Fitting a Nanobody to a Cyanobium cAMP-Binding Protein

A phenylalanine on a helix of the target offers a broad, greasy, aromatic face, and much of this binding site is arranged around it. The target is a cAMP-binding protein from an unclassified Cyanobium, and the binder is a nanobody. Structures and binding outcomes alike are computed from predicted complexes, not measured.

Target sequence: MRMLSHNGSIQEFEPGAAIFRAGEQGDCMYGVLEGNVRLAWADGSEAEQLGAGRCFGQGALVQPDHRRYGTATATEPTKLIVMRREGMLFAIEQLPMFALQLLESTERRLQHLRELVA

Starting nanobody sequence: QVQLQESGGGLVQAGGSLRLSCAASGRSISNYLMGWFRQAPGKEREFVATISKSGSSTYYTDSVKGRFTISRDNAKNTVYLQMNSLKPDDTAVYYCAAPTVRGGFFEYREAYGYWGQGTQVTVSS

Here is the predicted structure of the unmutated complex.
Amino acid sequence: MRMLSHNGSIQEFEPGAAIFRAGEQGDCMYGVLEGNVRLAWADGSEAEQLGAGRCFGQGALVQPDHRRYGTATATEPTKLIVMRREGMLFAIEQLPMFALQLLESTERRLQHLRELVA
Amino acid sequence: QVQLQESGGGLVQAGGSLRLSCAASGRSISNYLMGWFRQAPGKEREFVATISKSGSSTYYTDSVKGRFTISRDNAKNTVYLQMNSLKPDDTAVYYCAAPTVRGGFFEYREAYGYWGQGTQVTVSS
């Protein structure tokens, strides 16, 4: 991974690289531009696989403790756009479809959690 | 089809100011968020600032916060970038951009389908 991947709000990850780990503090969320991200719960069980166009990590921006509740790992060469809280709020206000994407992501995660506990 | 034309660039000493204009033609930009990007030699085009369609909300990349102000005049179909306290690191070609893609990725250059030709800003030390 090269430091030039941080030009602007874009970060790039090699396969196997951790984007963040469960328990860490977070100050940003991510959108997948290219590649794939595996989300896992703290116990290591898979929560979701996320391809291009999908978002993750917003929990750290909305929960009071700003904590990552899972681990995000790139499973192939992956390009992410990084969005801090101010950018997220601007996007929600000005791009209502972004807010719907966040709601959809949350619903999918709840569905996966239900399947794990059934 | 929208055509964008930037103007107002030039050579300025560090600490100086410039005001860039982006005149739009071919269609009204009043219903679209608009952005400014810049490209320094040997680097990729990077996000600078964006403004809501009404002009009521703005967002800036960290390196320009407090120094640059984006604004718009929808009656004139024009977007502006007031650049104060300029630094040599601000040297770049500045581009005005209009979106073709929905979503929350407004800092990503591929969210924009319409670009001007650019205006050169050079800040000497």

Residues are numbered sequentially along each chain. The phenylalanine is the target's F90. In the starting model, binder residues L33 (CDR1), T50, S57 and Y59 (CDR2) and F106 (CDR3) all rest against it. Nearby, binder F105 fills an apolar pocket lined by target G31, L33, C55 and I81. At the edge, two framework residues of the binder form salt bridges: D62 with target R84, and K65 with target E86. Each candidate below changes a few binder residues in the template, the best design so far.

The first candidate combines Y59->T in CDR2 with E107->H in CDR3. In the template, Y59 lies on target E86, G87 and F90, while E107 hydrogen-bonds to target S9. Relative to the template, the pair is predicted to bind less well, so the template stays. The model gives no trustworthy placement for the new side chains, so their contacts are unknown. One likely factor is that threonine is small and has no aromatic ring to set against F90.

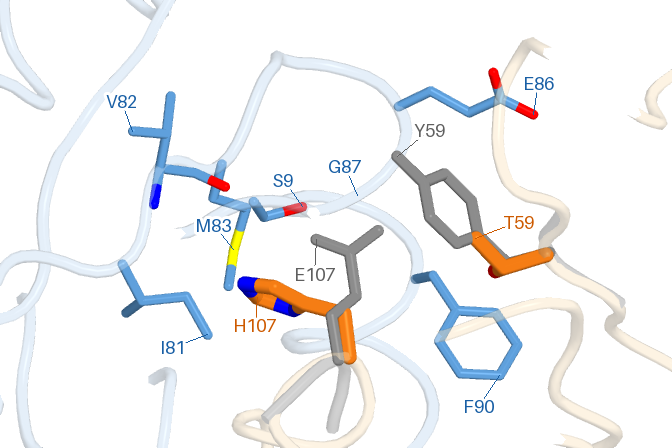
Binder Y59->T and E107->H laid onto the template's pose, near target S9, I81, E86 and F90; old side chains are gray, new ones orange, target residues blue. These views use one predicted model apiece and draw its polar contacts as dashes; the text follows the consensus of the predictions, so the two can differ.

The next candidate carries L33->Y, G103->D and Y108->L. Binder L33 sits on target F90, G103 only grazes target L95, F98 and Q101, and Y108 covers target I10 and L33. This variant is predicted to bind the target about equally, and is not carried forward. Y33 moves to target Q94 and L95, D103 finds no steady partner, and L108 keeps Y108's contacts and adds target I81. The backbone of binder K53 also gains a hydrogen bond to target Q94. Leucine is apolar like its surroundings, which may help it stand in for tyrosine here.

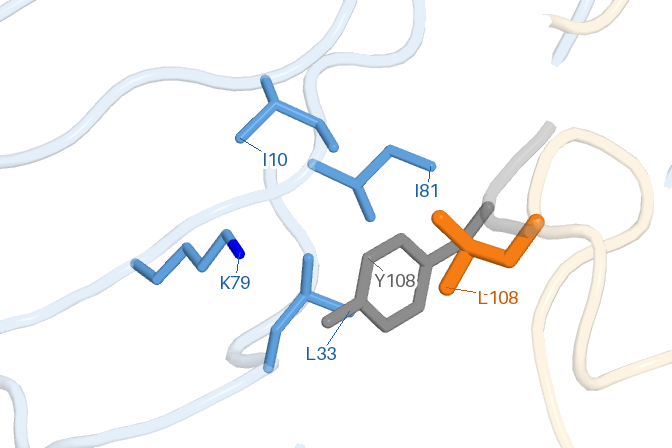
Binder Y108->L beside target I10, L33, K79 and I81.

Another candidate makes three replacements: T58->A in CDR2, with G103->T and E107->M in CDR3. T58 brushes target F90, G103 lightly touches target L95, F98 and Q101, and E107 bonds to target S9. Together, the replacements are predicted to improve binding, and this design becomes the template. M107 gives up the hydrogen bond but stays against S9 and adds target I81 and M83. A58 and T103 make only light contacts, and binder S57 drops away from F90. The apolar methionine probably suits I81 and M83 better than a charged glutamate, though the three edits share the credit.

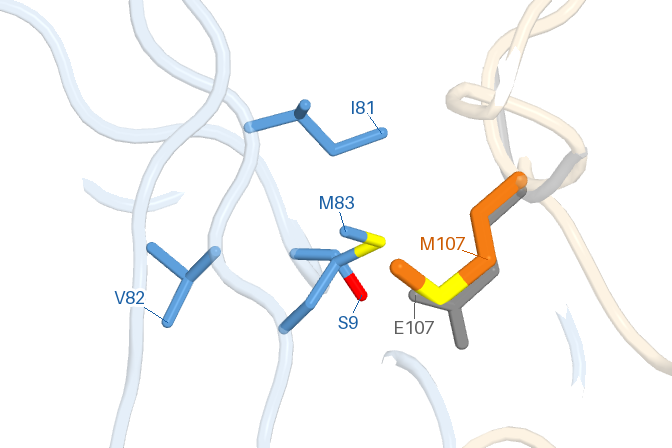
Binder E107->M facing target S9, I81, V82 and M83.

On the new template, a candidate pairs K53->Q in CDR2 with M107->L in CDR3. K53 barely reaches target Q94, while M107 rests on target S9, I81 and M83. Model output for K53->Q with M107->L: much poorer predicted binding to the target. The template is kept. Neither new side chain has a reliable position. Leucine is as apolar as methionine, so polarity at position 107 does not account for the drop, and the cause stays open.

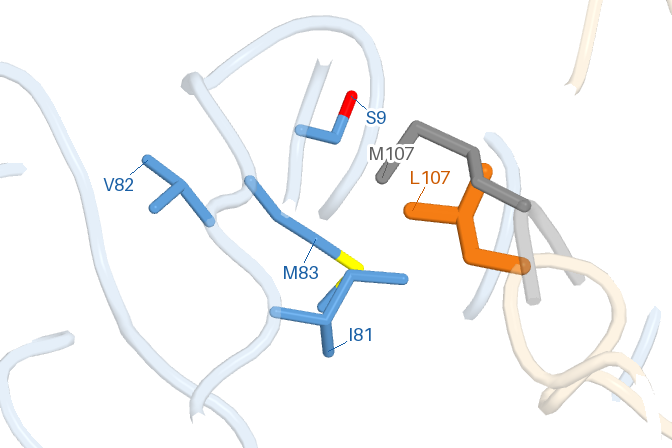
Binder M107->L laid onto the template's pose, near target S9, I81, V82 and M83.

The following candidate takes S52->A and Y59->I in CDR2 and Y108->R in CDR3. S52 touches target Q94, Y59 covers target E86, G87 and F90, and Y108 covers target I10 and L33. Relative to the template, this trio is predicted to have weaker binding, and it is set aside. A52 reaches F90 as well as Q94, I59 loses G87, and R108 trades I10 for I81. Binder D62 gains a hydrogen bond to target H6, without rescuing the prediction. A likely contributor is arginine's positive charge against the apolar target residues L33 and I81.

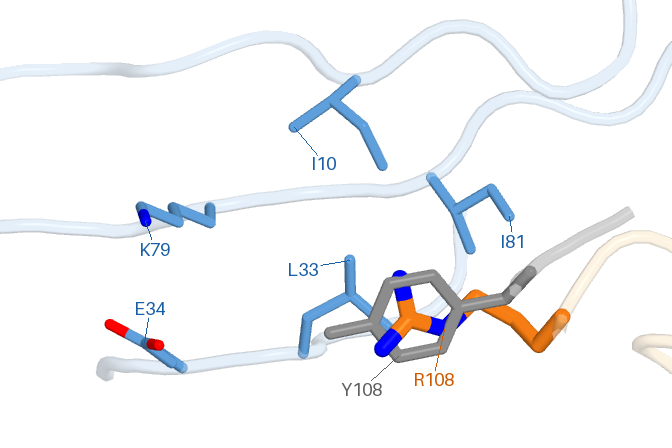
Binder Y108->R near target I10, L33, E34, K79 and I81.

Two CDR2 replacements come next: S52->Q and Y59->K. S52 sits on target Q94, and Y59 on target E86, G87 and F90. The S52->Q, Y59->K variant shows poorer predicted binding to the target, so the template does not change. The whole pose is different: Q52 only skims target L95, and K59 lies on Q94 and L95 instead of the F90 patch. Lysine has no aromatic ring to offer F90, which may be part of the reason.

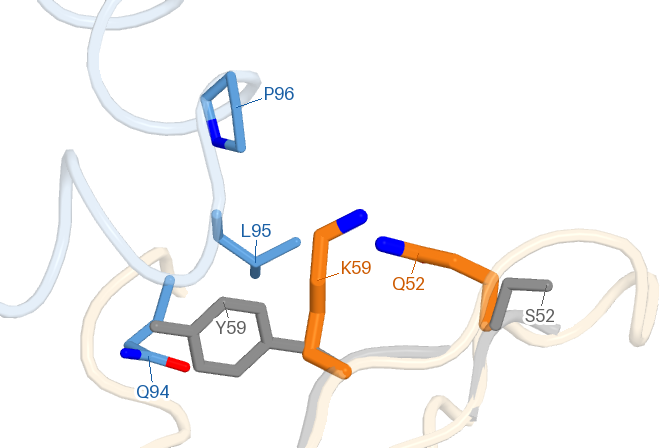
Binder S52->Q and Y59->K, with the old binder laid onto the new pose, near target Q94, L95 and P96.

The next candidate changes S56->G in CDR2 and P99->L and R102->K in CDR3. None of the three original residues has a steady contact with the target in the current template. The model predicts that the combination improves binding by a large margin, and it becomes the template. L99 now rests on target L95, K102 lightly touches L95 and M97, and G56 still touches nothing. Elsewhere, binder S57 gains a hydrogen bond to target Q94, and T103 settles on target M97. The leucine-to-leucine contact is a plausible contributor, but the edits are not separated.

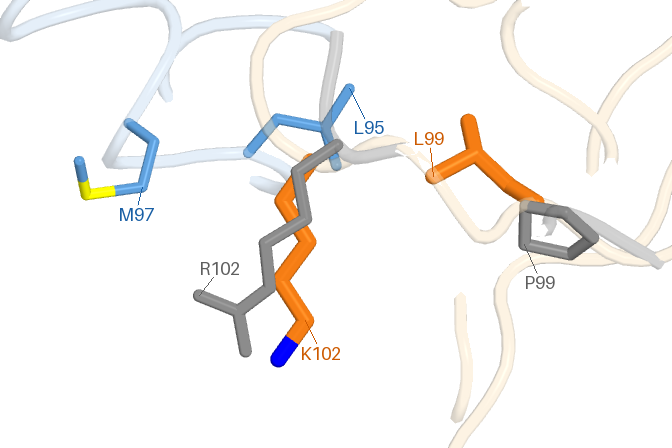
Binder P99->L and R102->K beside target L95 and M97.

From here, a candidate takes S57->I, L99->S and F106->R. S57 hydrogen-bonds to target Q94, L99 sits on target L95, and F106 covers target G87, F90 and A91. Model output for S57->I, L99->S and F106->R: severely impaired predicted binding to the target. The template remains. No dependable pose emerges, so any new contacts are unknown. Placing a charged arginine where a phenylalanine met F90 and A91 is a probable factor.

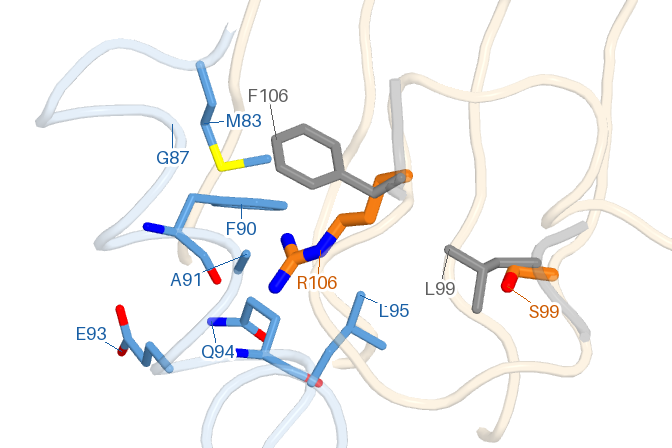
Binder L99->S and F106->R laid onto the template's pose, near target G87, F90, A91 and L95.

Another candidate joins T103->G and Y108->F, both in CDR3. T103 rests on target M97 and Q101, and Y108 on target I10 and L33. Relative to the template, T103->G with Y108->F is predicted to lose some binding, and the template stands. The pose shifts. G103 keeps only a backbone hydrogen bond to Q101, while F108 touches target G31, L33, G53 and I81 but leaves I10. Binder S57 swaps its hydrogen bond to Q94 for contact with F90. Glycine has no side chain to cover M97, which may matter here.

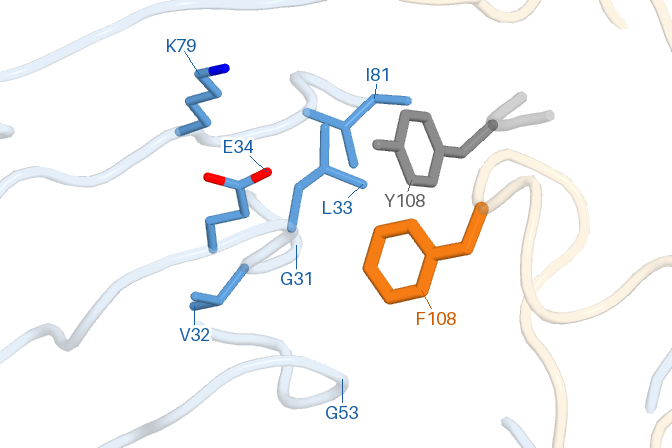
Binder Y108->F near target G31, L33, G53 and I81.

The next set is I51->M and S52->D in CDR2 with L99->F in CDR3. I51 barely meets target F90, S52 touches target Q94, and L99 touches target L95. The I51->M, S52->D, L99->F variant is predicted to lose much of its binding to the target, and is dropped. D52 and F99 keep their predecessors' partners, but M51 has none. Around them, binder L33 leaves Q94, S57 loses its hydrogen bond to Q94, and T103 leaves M97. These losses fit the direction of the result, but do not show which edit starts them.

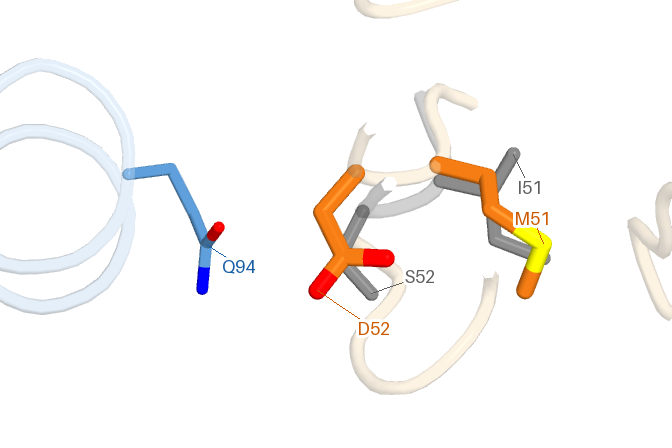
Binder I51->M and S52->D beside target Q94.

A further candidate combines Y59->M in CDR2 with G104->N and Y108->H in CDR3. Y59 covers target E86, G87 and F90, G104 just touches target L95, and Y108 covers target I10 and L33. The combination is predicted to weaken binding, so the template holds its place. M59 retains all three of the tyrosine's partners, and N104 still only touches L95. H108 keeps L33, loses I10 and gains I81. Contact alone therefore does not preserve the prediction; the loss of the aromatic ring at position 59 may contribute.

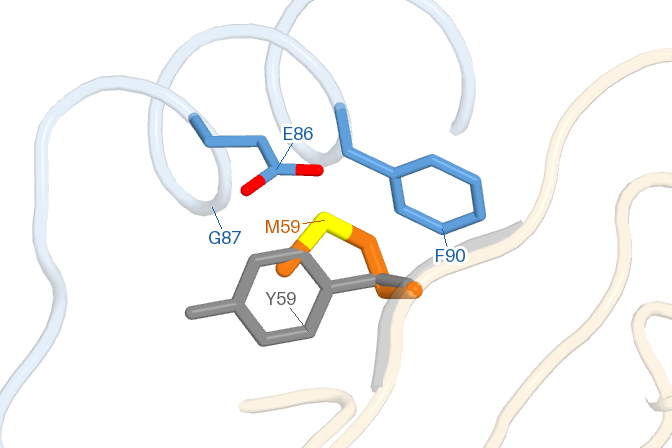
Binder Y59->M over target E86, G87 and F90.

Three CDR3 replacements follow: K102->V, F106->Q and M107->E. K102 lightly meets target L95 and M97, F106 covers target G87, F90 and A91, and M107 covers target S9, I81 and M83. Model output for this trio: strongly impaired predicted binding to the target. The template is unchanged. The new side chains cannot be placed with confidence. The likely trouble is polarity, with glutamine and glutamate replacing two apolar side chains at apolar parts of the target.

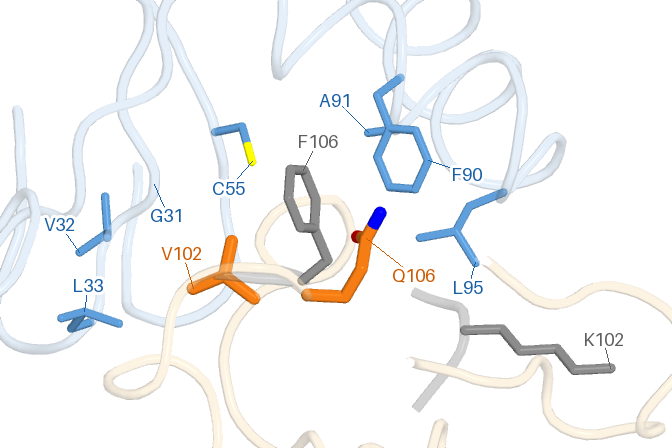
Binder K102->V and F106->Q near target L33, C55, F90, A91 and L95.

The next candidate has I51->V in CDR2 and F105->Y and F106->L in CDR3. I51 grazes target F90; F105 fills the pocket of target G31, L33, C55 and I81 and also reaches F98; F106 lies on target G87, F90 and A91. Relative to the template, these replacements are predicted to impair binding, and they are not kept. V51 still grazes F90. Y105 loses C55 and F98, while L106 exchanges G87 for L95. Tyrosine's added hydroxyl may fit poorly in this mostly apolar pocket.

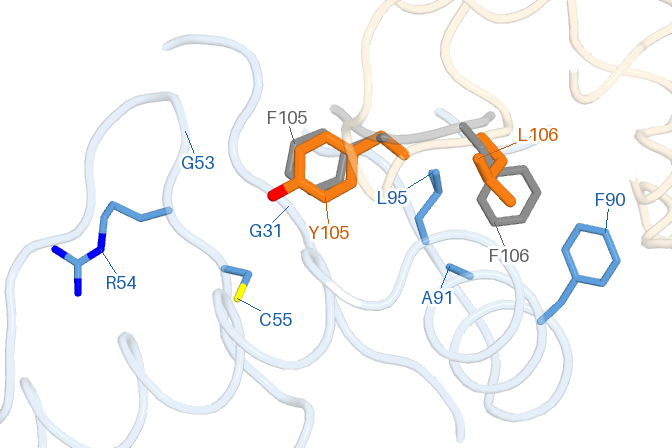
Binder F105->Y and F106->L near target G31, C55, F90, A91 and L95.

Two nearby positions in CDR3 change next, through V101->K and F106->V. V101 has no steady target contact, and F106 covers target G87, F90 and A91. The V101->K, F106->V variant is predicted to bind the target better, and becomes the template. K101 still touches nothing steadily, and V106 holds only F90. Binder S57 returns to F90 while losing its hydrogen bond to Q94, and F105 gains target Y30. Valine stays apolar against F90, but the contacts do not really explain why the smaller side chain does better.

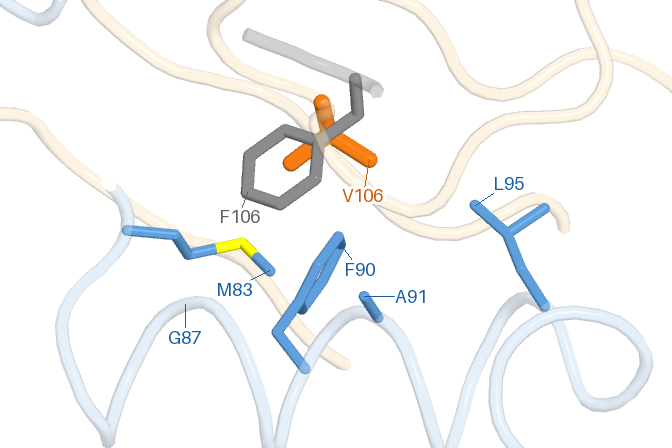
Binder F106->V near target M83, G87, F90, A91 and L95.

On this template, a candidate takes L33->V in CDR1 with T103->L and M107->L in CDR3. L33 lies on target F90 and L95, T103 lightly touches L95, and M107 sits on target I81 and M83. The three replacements are predicted to weaken binding, and the template is retained. V33 trades L95 for Q94, L103 reaches M97 and Q101, and L107 keeps both of the methionine's partners. Binder E44 even gains a salt bridge with target K79. The contacts do not explain the setback.

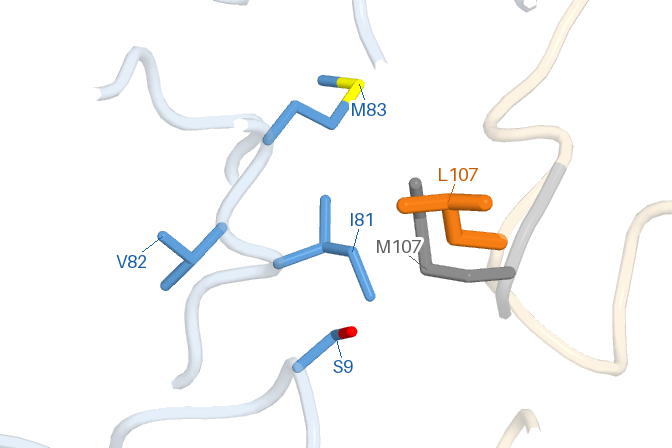
Binder M107->L near target S9, I81, V82 and M83.

The next pair is A58->T in CDR2 and Y108->L in CDR3. A58 only brushes target F90, while Y108 covers target L33 and I81. Model output for A58->T with Y108->L: impaired predicted binding to the target. The template stays. T58 still brushes F90, L108 keeps L33 but loses I81, and binder L33 gains Q94. Leucine is smaller than tyrosine and may cover less of this surface, though an earlier set with the same replacement held level.

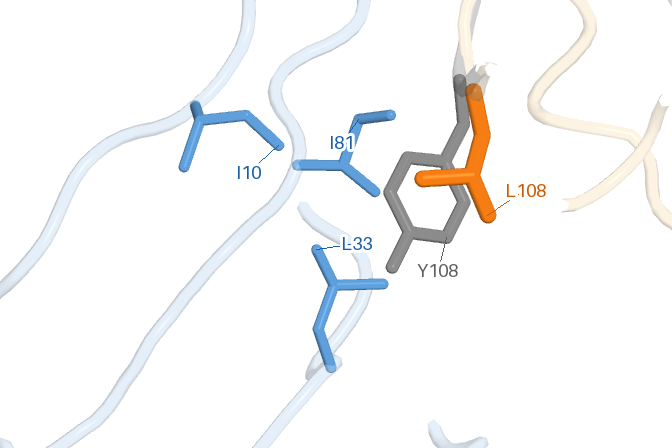
Binder Y108->L near target I10, L33 and I81.

Another candidate carries L33->M in CDR1 with G104->R and F105->Y in CDR3. L33 rests on target F90 and L95, G104 barely meets target M83, A91, L95 and F98, and F105 fills the pocket of target Y30, G31, C55, I81 and M83. Relative to the template, the trio is predicted to lose much of its binding, and it goes no further. R104 hydrogen-bonds to Q101 and to the backbone of G53, yet Y105 loses Y30 and C55, and binder L99 leaves L95. The new polar contacts probably do not repay the disturbed apolar ones.

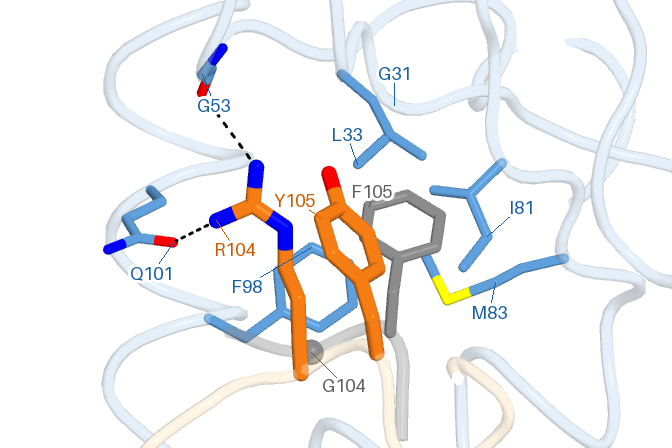
Binder G104->R and F105->Y near target G31, G53, I81, F98 and Q101.

The next candidate combines Y59->R in CDR2 with G104->E and Y108->E in CDR3. Y59 covers target E86, G87 and F90, G104 only skims target M83, A91, L95 and F98, and Y108 covers target L33 and I81. This variant shows far weaker predicted binding to the target, and the template stands. The new side chains have no reliable placement. A negative charge at position 108, facing apolar L33 and I81, is a likely part of the problem.

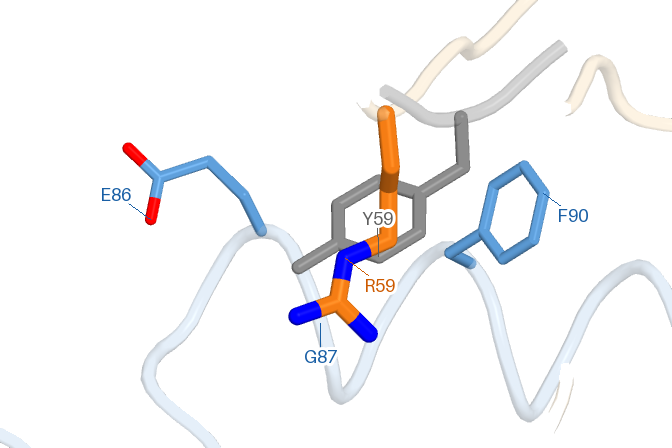
Binder Y59->R near target E86, G87 and F90.

The overall best is therefore the template that gained V101->K and F106->V. It is predicted to bind much better than the starting nanobody, through a confidently modelled interface.

Final nanobody sequence: QVQLQESGGGLVQAGGSLRLSCAASGRSISNYLMGWFRQAPGKEREFVATISKSGGSAYYTDSVKGRFTISRDNAKNTVYLQMNSLKPDDTAVYYCAALTKKTGFVMYREAYGYWGQGTQVTVSS

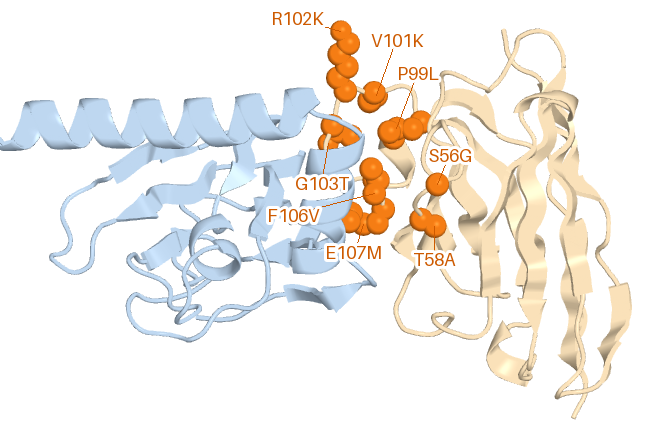
The whole final complex, with the target pale blue, the binder pale orange, and side chains that differ from the start shown as orange spheres.

What the predictions favor is an apolar core with a few polar contacts at its edge. Every replacement here is tested in company, so these lessons describe positions, not proven single effects. Position 59 of the binder favors tyrosine against target E86, G87 and F90: threonine, isoleucine, lysine, methionine and arginine all appear in weaker candidates. Position 105 favors phenylalanine in the pocket around target G31, C55 and I81; both sets with tyrosine fall behind. Position 108 favors tyrosine over target L33 and I81, although one set with leucine holds level.

Position 106 needs an apolar side chain against F90, with valine the best seen; arginine and glutamine accompany large predicted losses, and leucine is unresolved. Position 107 favors methionine at I81 and M83, while leucine falls short in two different sets. Position 99 favors leucine against target L95 over serine or phenylalanine, and position 33 does well with leucine near F90. At position 104, glycine is the safe choice, as asparagine, arginine and glutamate all come with losses. Small serines at 52 and 57 suit the rim near Q94 and F90, and the framework salt bridges from D62 to R84 and K65 to E86 are worth keeping. Above all, avoid putting charge into the apolar core, and do not assume that keeping a contact, or adding a hydrogen bond, keeps the predicted binding.